# Tuning a minibinder against a histidine kinase/HSP90-like ATPase domain

The target is a histidine kinase/HSP90-like ATPase domain-containing protein from Catellatospora methionotrophica; the sequence shown may be a single domain of it.

Target sequence: MSSANLQFSVPAGGQGVRAARDAISAAVRQWGFTDPGWVYEICAVTTELVNNAVCHGGGCRGVALSADDASVTVHVTDSSPAEPRQRPGAYGLAIVAAFARAFDTTRLPAGKRVWATMRPCPAIRA

The starting minibinder, 68 residues long: SRRRRRLSAREVFRAESGDALMEIVEVKADPDDGIMQGVVRMPDGSLWFVTVELDDDGEPVHTRFERV

The predicted pose of the binder on its target:
């Protein structure tokens, strides 16, 4: 199966988080990931990452999803300057750890990128 | 600048893990490589392998968690 992706920017404030959740739900369902519990989980992870970027990361510069046959990875890039403050890379760690198999953060000159690889969607291998 | 000198591996892992959430089980990295590795335990008891890459100033530039 070919890869699929989705990219978009998130406006400041909570209304952007809802828009991101709706876009992700629609995209993963179009890609065939339709298990309602799993869709809830990736939406929860996305919401947590975006909310942290908005509330603690200087704003969300972008959200991306990438998917292949077995896994979906959520990428969130924030606008935070690379200032060495009390900004641990583990914001939202508990939520992400509950639903992802792996995650990482990468510092950038003008922000950071966080990505999380979700648990496999419960899907029937036909 | 303030404390721009290198942090210890424990200090790095605490900062990257949100220190109140995890117990550091093991650290086995040599700072000369600019990579630190270890195992942390989450409050739910799960173990995660953690790799931290550092820049030339000793600041974390990439941190990865993988469930063991």
């Amino acid at each position: 199966m070919s890869s699929a992706n989705l990219q978009f920017s998130v406006p400041a404030g909570g209304q952007g988080v809802r828009a991101a959740r709706d876009a992700i739900s629609a995209a993963v369902r179009q890609w065939g990931f339709t298990d309602p519990g799993w869709v809830y989980e990736i939406c929860a992870v996305t919401t947590e990452l975006v909310n942290n970027a908005v509330c603690h990361g200087g704003g969300c510069r972008g959200v991306a999803l990438s998917a292949d046959d077995a896994s979906v990875t959520v990428h969130v890039t924030d606008s935070s300057p690379a200032e060495p403050r009390q900004r641990p890379g583990a914001y939202g760690l508990a939520i992400v750890a509950a639903f992802a198999r792996a995650f990482d953060t990468t510092r950038l000159p003008a922000g950071k990128r966080v990505w999380a690889t979700m648990r496999p969607c419960p899907a029937i291998r036909a | 600048s303030r404390r721009r000198r290198r942090l210890s591996a424990r200090e790095v892992f605490r900062a990257e893990s949100g220190d109140a959430l995890m117990e550091i089980v093991e650290v086995k990295a040599d700072p000369d490589d600019g990579i630190m590795q270890g195992v942390v335990r989450m409050p739910d008891g799960s173990l995660w392998f953690v790799t931290v890459e550092l820049d030339d100033d000793g600041e974390p530039v990439h941190t990865r968690f993988e469930r063991v």

All structures and binding effects here are computed predictions, not measurements.

The site combines a target strand, R101 to R107, with a neighboring loop and helix that present L93 and A97. The binder's fourth strand pairs with the target strand through backbone hydrogen bonds, from binder V61, T63, F65 and R67 to target R107, T105, F103 and R101, respectively. Binder H62 and R64 meet target D104, binder W48 rests on target A97, R101 and F103, and binder M22 lies against target L93.

Each round mutates the best design so far, called the parent, and is compared with it.

## Round 1: S17E

S17E is predicted to be unfavorable for binding. Binder S17, in the first helix, only grazes target L93, and with glutamate there the binder cannot be placed reliably. A larger, charged side chain may sit poorly beside a hydrophobic leucine. The parent stays.

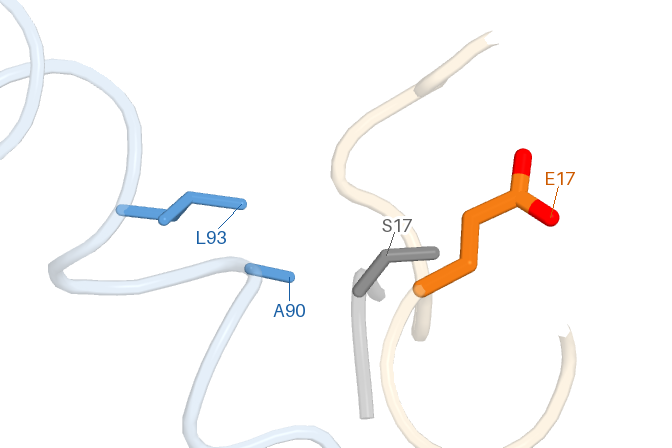
Close-up of S17E with target A90 and L93, showing the old side chain in gray, the new one in orange and target residues in blue. Throughout, dashed lines are the polar contacts of just the one model drawn; the text follows the consensus of the predictions, so the two can differ.

## Round 2: E59L+T63H

With E59L+T63H in place, the binder is expected to bind worse, so neither is kept. Binder E59 is a loop residue without a lasting target contact, while T63 pairs its backbone with target T105. The variant has no dependable bound model. Threonine favors strands, so replacing it may unsettle the pairing, but either mutation could be responsible.

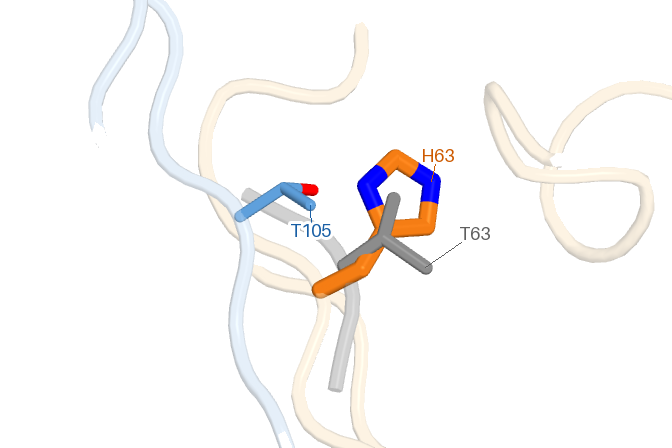
T63H beside target T105.

## Round 3: V61D+R67Q

V61D+R67Q has little effect on predicted binding. Both fourth-strand positions keep their backbone pairing. Binder D61 adds a salt bridge to target R107, while Q67 exchanges arginine's hydrogen bond to the target A97 backbone for one to target R119. Gains and losses may cancel, or both may be small. The parent is unchanged.

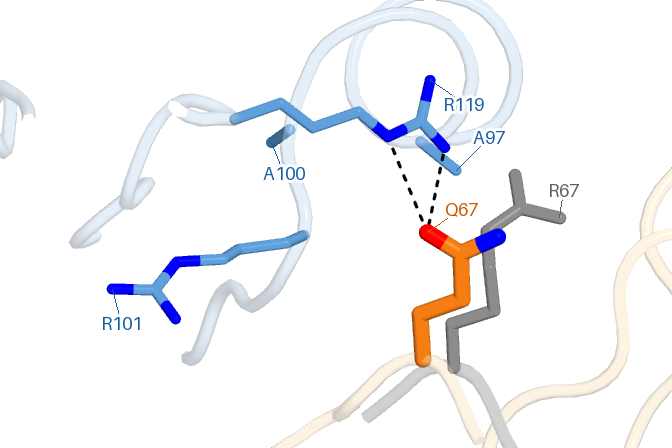
R67Q with target A97, A100, R101 and R119.

## Round 4: P60Y+R64V

P60Y+R64V seems to diminish modelled affinity and is dropped. Binder P60, in the loop before the fourth strand, brushes target R107, and R64 lies against target D104 in a salt bridge. No convincing complex emerges for the variant. Valine cannot supply that charge pair, and tyrosine lacks proline's backbone restraint; either loss could matter.

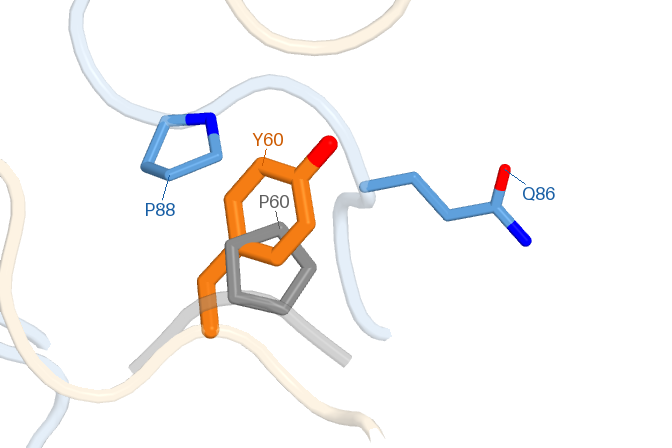
P60Y with target Q86 and P88.

## Round 5: F65Y

Here is what F65Y does: it keeps computed affinity about the same. Either ring at this fourth-strand position lies against target F103, with the backbone hydrogen bond intact. The added hydroxyl appears to contribute nothing new, and the parent keeps F65.

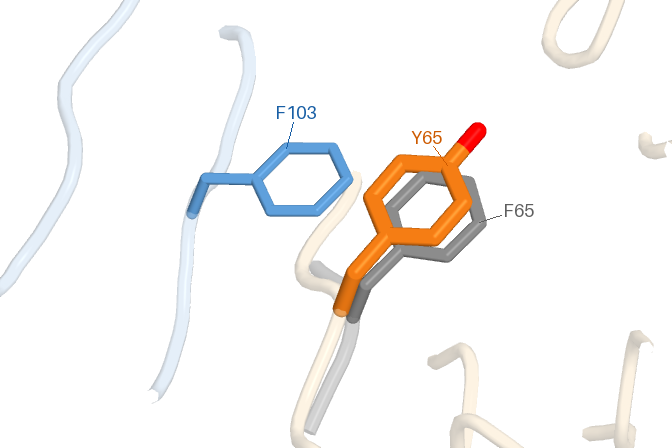
F65Y beside target F103.

## Round 6: E16Y

Once E16Y is made, the binder is predicted to bind much as before. Neither glutamate nor tyrosine holds a consistent target contact from this first-helix position, which probably explains the indifference. The mutation is not carried forward.

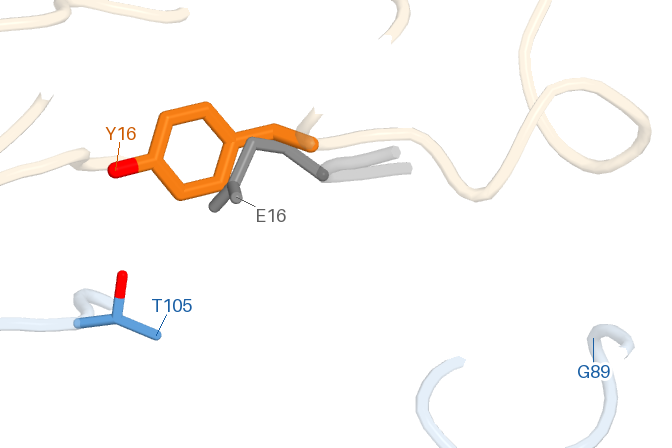
E16Y with target G89 and T105.

## Round 7: R2L+E16H

The predicted effect of R2L+E16H is roughly neutral. Binder loop position 2 and helix position 16 make no persistent contact with the target before or after, so there is apparently little to gain or lose. The starting design remains the parent.

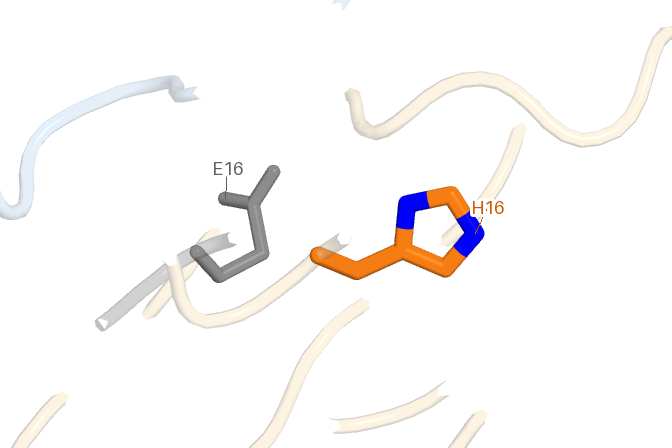
E16H with the old binder laid onto the new pose and no target residue near enough to draw.

## Round 8: H62R

With H62R in place, the binder is expected to bind about equally well. Binder H62, on the fourth strand, hydrogen-bonds to target D104 and rests against D104 and T106. Arginine replaces these contacts with a salt bridge to D104. Pairing opposite charges seems only to repay what is given up, and the parent stays.

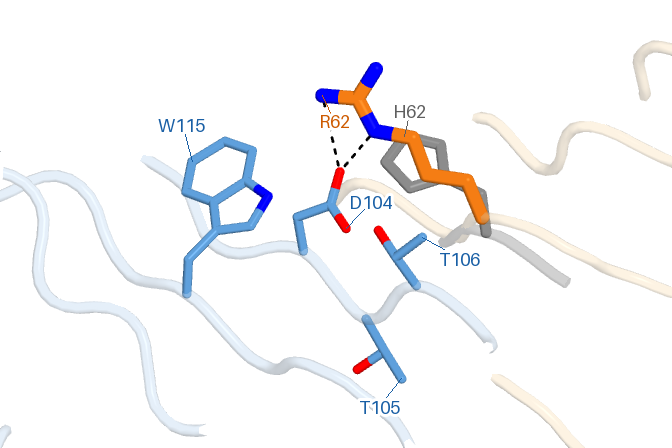
H62R with target D104, T105, T106 and W115.

## Round 9: M22Y+H62L

M22Y+H62L greatly weakens predicted binding and is discarded. In the parent, M22 on the first strand contacts target L93, and H62 hydrogen-bonds to target D104. The variant finds no reliable placement. Leucine's side chain cannot hydrogen-bond to aspartate, and a rigid tyrosine may fit less easily than methionine, but the two effects cannot be separated.

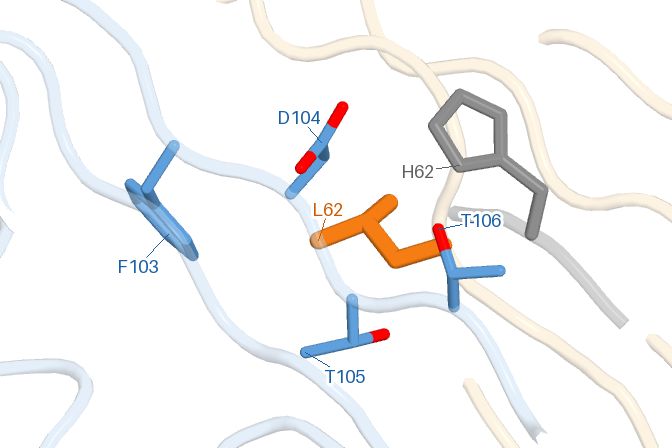
H62L with the variant laid onto the parent's pose, showing target F103, D104, T105 and T106.

## Round 10: H62Y

H62Y appears to enhance computed affinity greatly, and this variant becomes the parent. Like histidine, binder Y62 both hydrogen-bonds to target D104 and lies against it, although the packing with target T106 is gone. Since arginine brought no gain here, a ring tipped with a hydroxyl may offer better geometry for this aspartate. The contacts alone do not explain so large a gain.

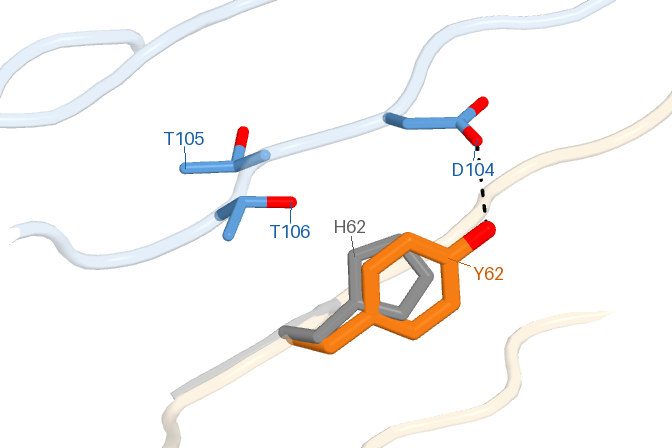
H62Y with target D104, T105 and T106.

## Round 11: P43A

What P43A does is raise predicted affinity, so it joins H62Y in the parent. This binder loop position has no stable target contact as either proline or alanine, so direct contacts do not explain the result. Removing proline may let the loop settle differently.

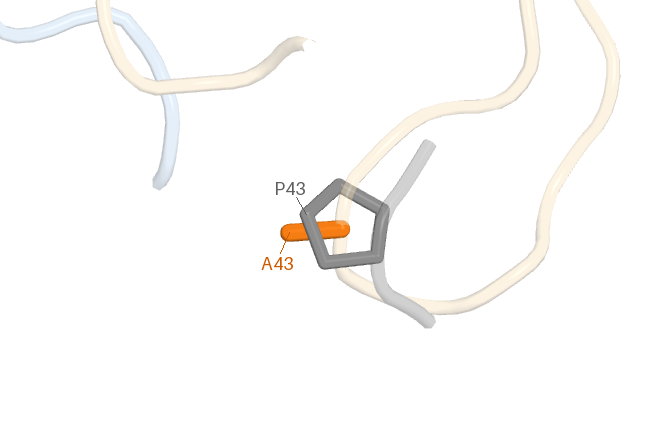
P43A, with no target residue close enough to draw.

## Round 12: A20G

Once A20G is introduced, the binder is predicted to bind more loosely. Binder A20 sits in a loop against target L93, whereas glycine only skims L93 and A94. The alanine methyl group probably supplies useful hydrophobic contact, and glycine may also make the loop floppier. A20 stays.

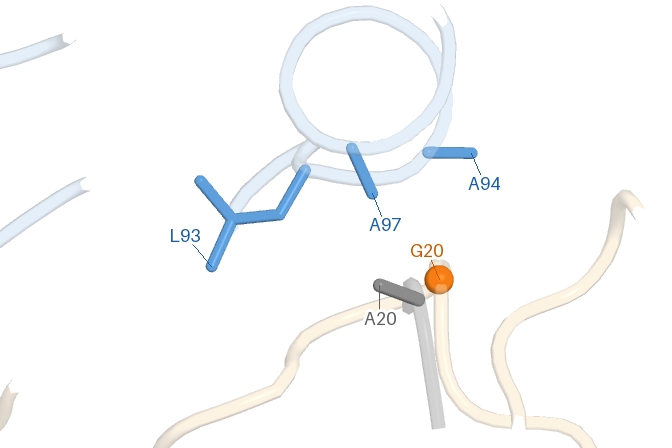
A20G with target L93, A94 and A97.

## Round 13: V61E+R64A

V61E+R64A is computed to be unfavorable for binding and is not kept. Binder E61 preserves the backbone bond to target R107 but lacks the salt bridge that aspartate made in round 3. Binder A64 loses arginine's packing and salt bridge with target D104, retaining only faint contact with F103 and D104.

Elsewhere, binder M42 gains contact with target F103, and binder R67 loses a hydrogen bond to the target A98 backbone. Losing R64 is a plausible cause, consistent with round 4, though neither round isolates it.

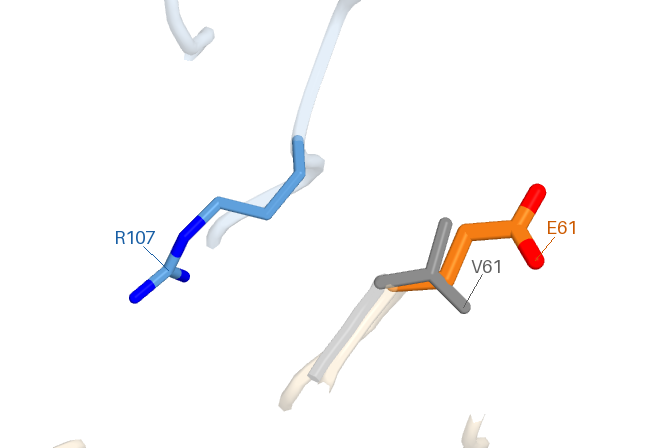
V61E beside target R107.

## Round 14: G18Y+W48F

With G18Y+W48F in place, the binder is expected to bind better, and both enter the parent. Binder loop residue G18 hardly reaches target Y91 and L93, while tyrosine settles against both. On the third strand, F48 keeps tryptophan's contacts with target A97 and F103 but gives up R101 and A102. The new loop ring may bury more hydrophobic surface, or the smaller ring at 48 may fit better; the credit belongs to the pair.

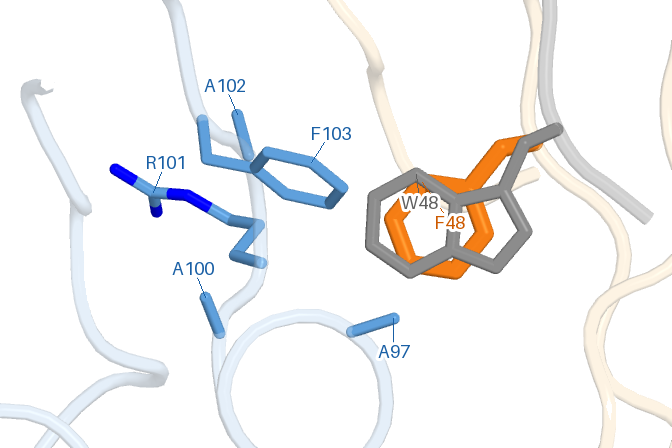
W48F with target A97, A100, R101, A102 and F103.

## Round 15: V61L+R64Y

V61L+R64Y sharply weakens modelled binding, so the parent stands. Binder V61 pairs with the target R107 backbone, and R64 in this parent rests against target D104 without a salt bridge. The variant yields no trustworthy complex. Leucine favors strands less than valine does, and tyrosine removes a positive charge near the aspartate; either may contribute.

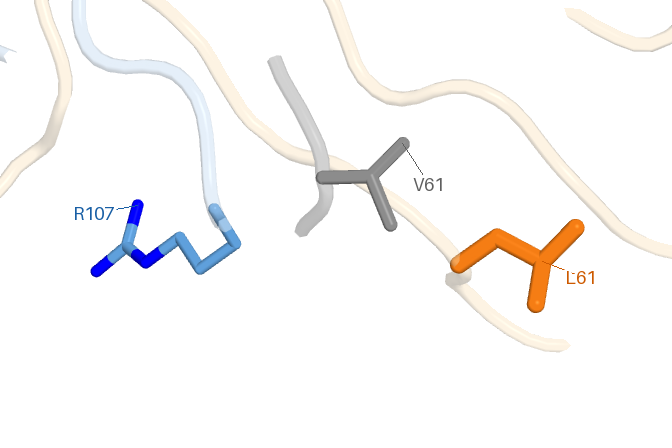
V61L with the variant laid onto the parent's pose, beside target R107.

## Round 16: F48V

F48V seems to diminish predicted affinity severely. Binder F48 lies against target A97 and F103, spanning helix and strand, and with valine the bound arrangement becomes uncertain. Tryptophan and phenylalanine both serve here, suggesting that valine, though hydrophobic, is too small to fill the space. F48 is retained.

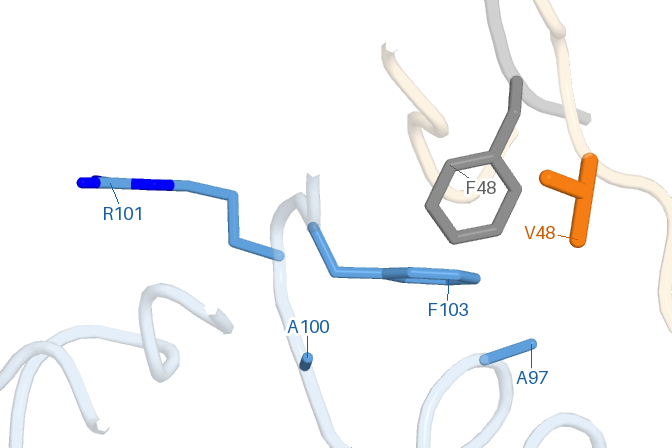
F48V with target A97, A100, R101 and F103.

## Round 17: D44N

As for D44N, it leaves computed affinity essentially unchanged. Binder loop residue D44 lightly touches target A98, and asparagine is similarly peripheral beside A97 and A98. The charge appears to matter little here, and the parent keeps D44.

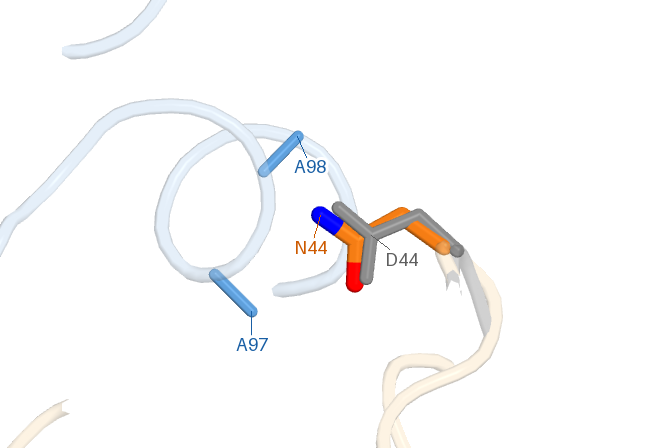
D44N with target A97 and A98.

## Round 18: E66K

Once E66K is made, the binder is predicted to bind far more loosely. Binder E66, on the fourth strand, has only glancing contact with target R101 and A102, yet the lysine variant cannot be positioned with confidence. Such light contacts do not explain the loss, though reversing the charge near R101 may introduce repulsion. The mutation is dropped.

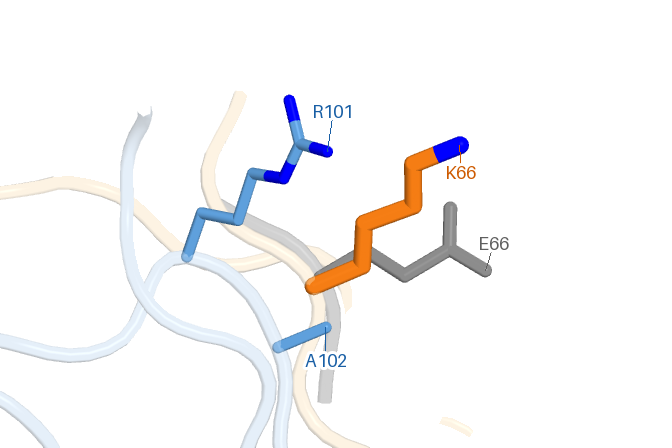
E66K with target R101 and A102.

## The resulting design

The best design overall carries G18Y+P43A+W48F+H62Y. It is predicted to bind far better than the start, with a confidently modelled interface.

Final sequence: SRRRRRLSAREVFRAESYDALMEIVEVKADPDDGIMQGVVRMADGSLFFVTVELDDDGEPVYTRFERV

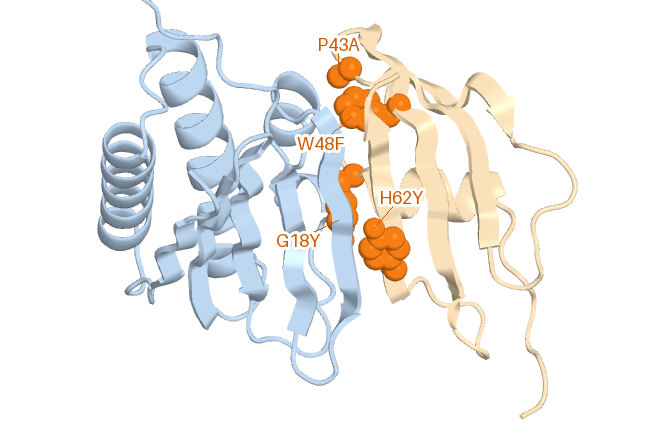
The whole final complex, with the target in pale blue, the binder in pale orange and side chains that differ from the start as orange spheres.

## What this target wants from a binder

The predictions favor a binder strand paired with target R101 to R107 through the backbones of binder positions 61, 63, 65 and 67. Along it, the clearest preference is tyrosine at 62, which packs and hydrogen-bonds with target D104, while binder R64 lies against the same aspartate. Phenylalanine or tyrosine at 65 suits target F103. Binder R67 hydrogen-bonds to the backbone of target A97, A98 and A100, although glutamine was tolerated alongside V61D.

Beside the strand, the predictions favor an aromatic ring at binder 48 against target A97 and F103, with binder M42 also meeting A97. Binder Y18, D19 and A20 cover target Y91 to A94: tyrosine and alanine provide hydrophobic packing, and aspartate hydrogen-bonds to the target backbone. Alanine is preferred to proline at binder 43, presumably indirectly. Binder E16 forms a salt bridge with target R107 in the final model, though replacing it in the starting design made little difference.

The predictions argue against shrinking binder 48 to valine or 20 to glycine, and against glutamate at 17 or lysine at 66. Replacing binder R64 also looks risky: every variant that did so fared worse, though each carried a second mutation.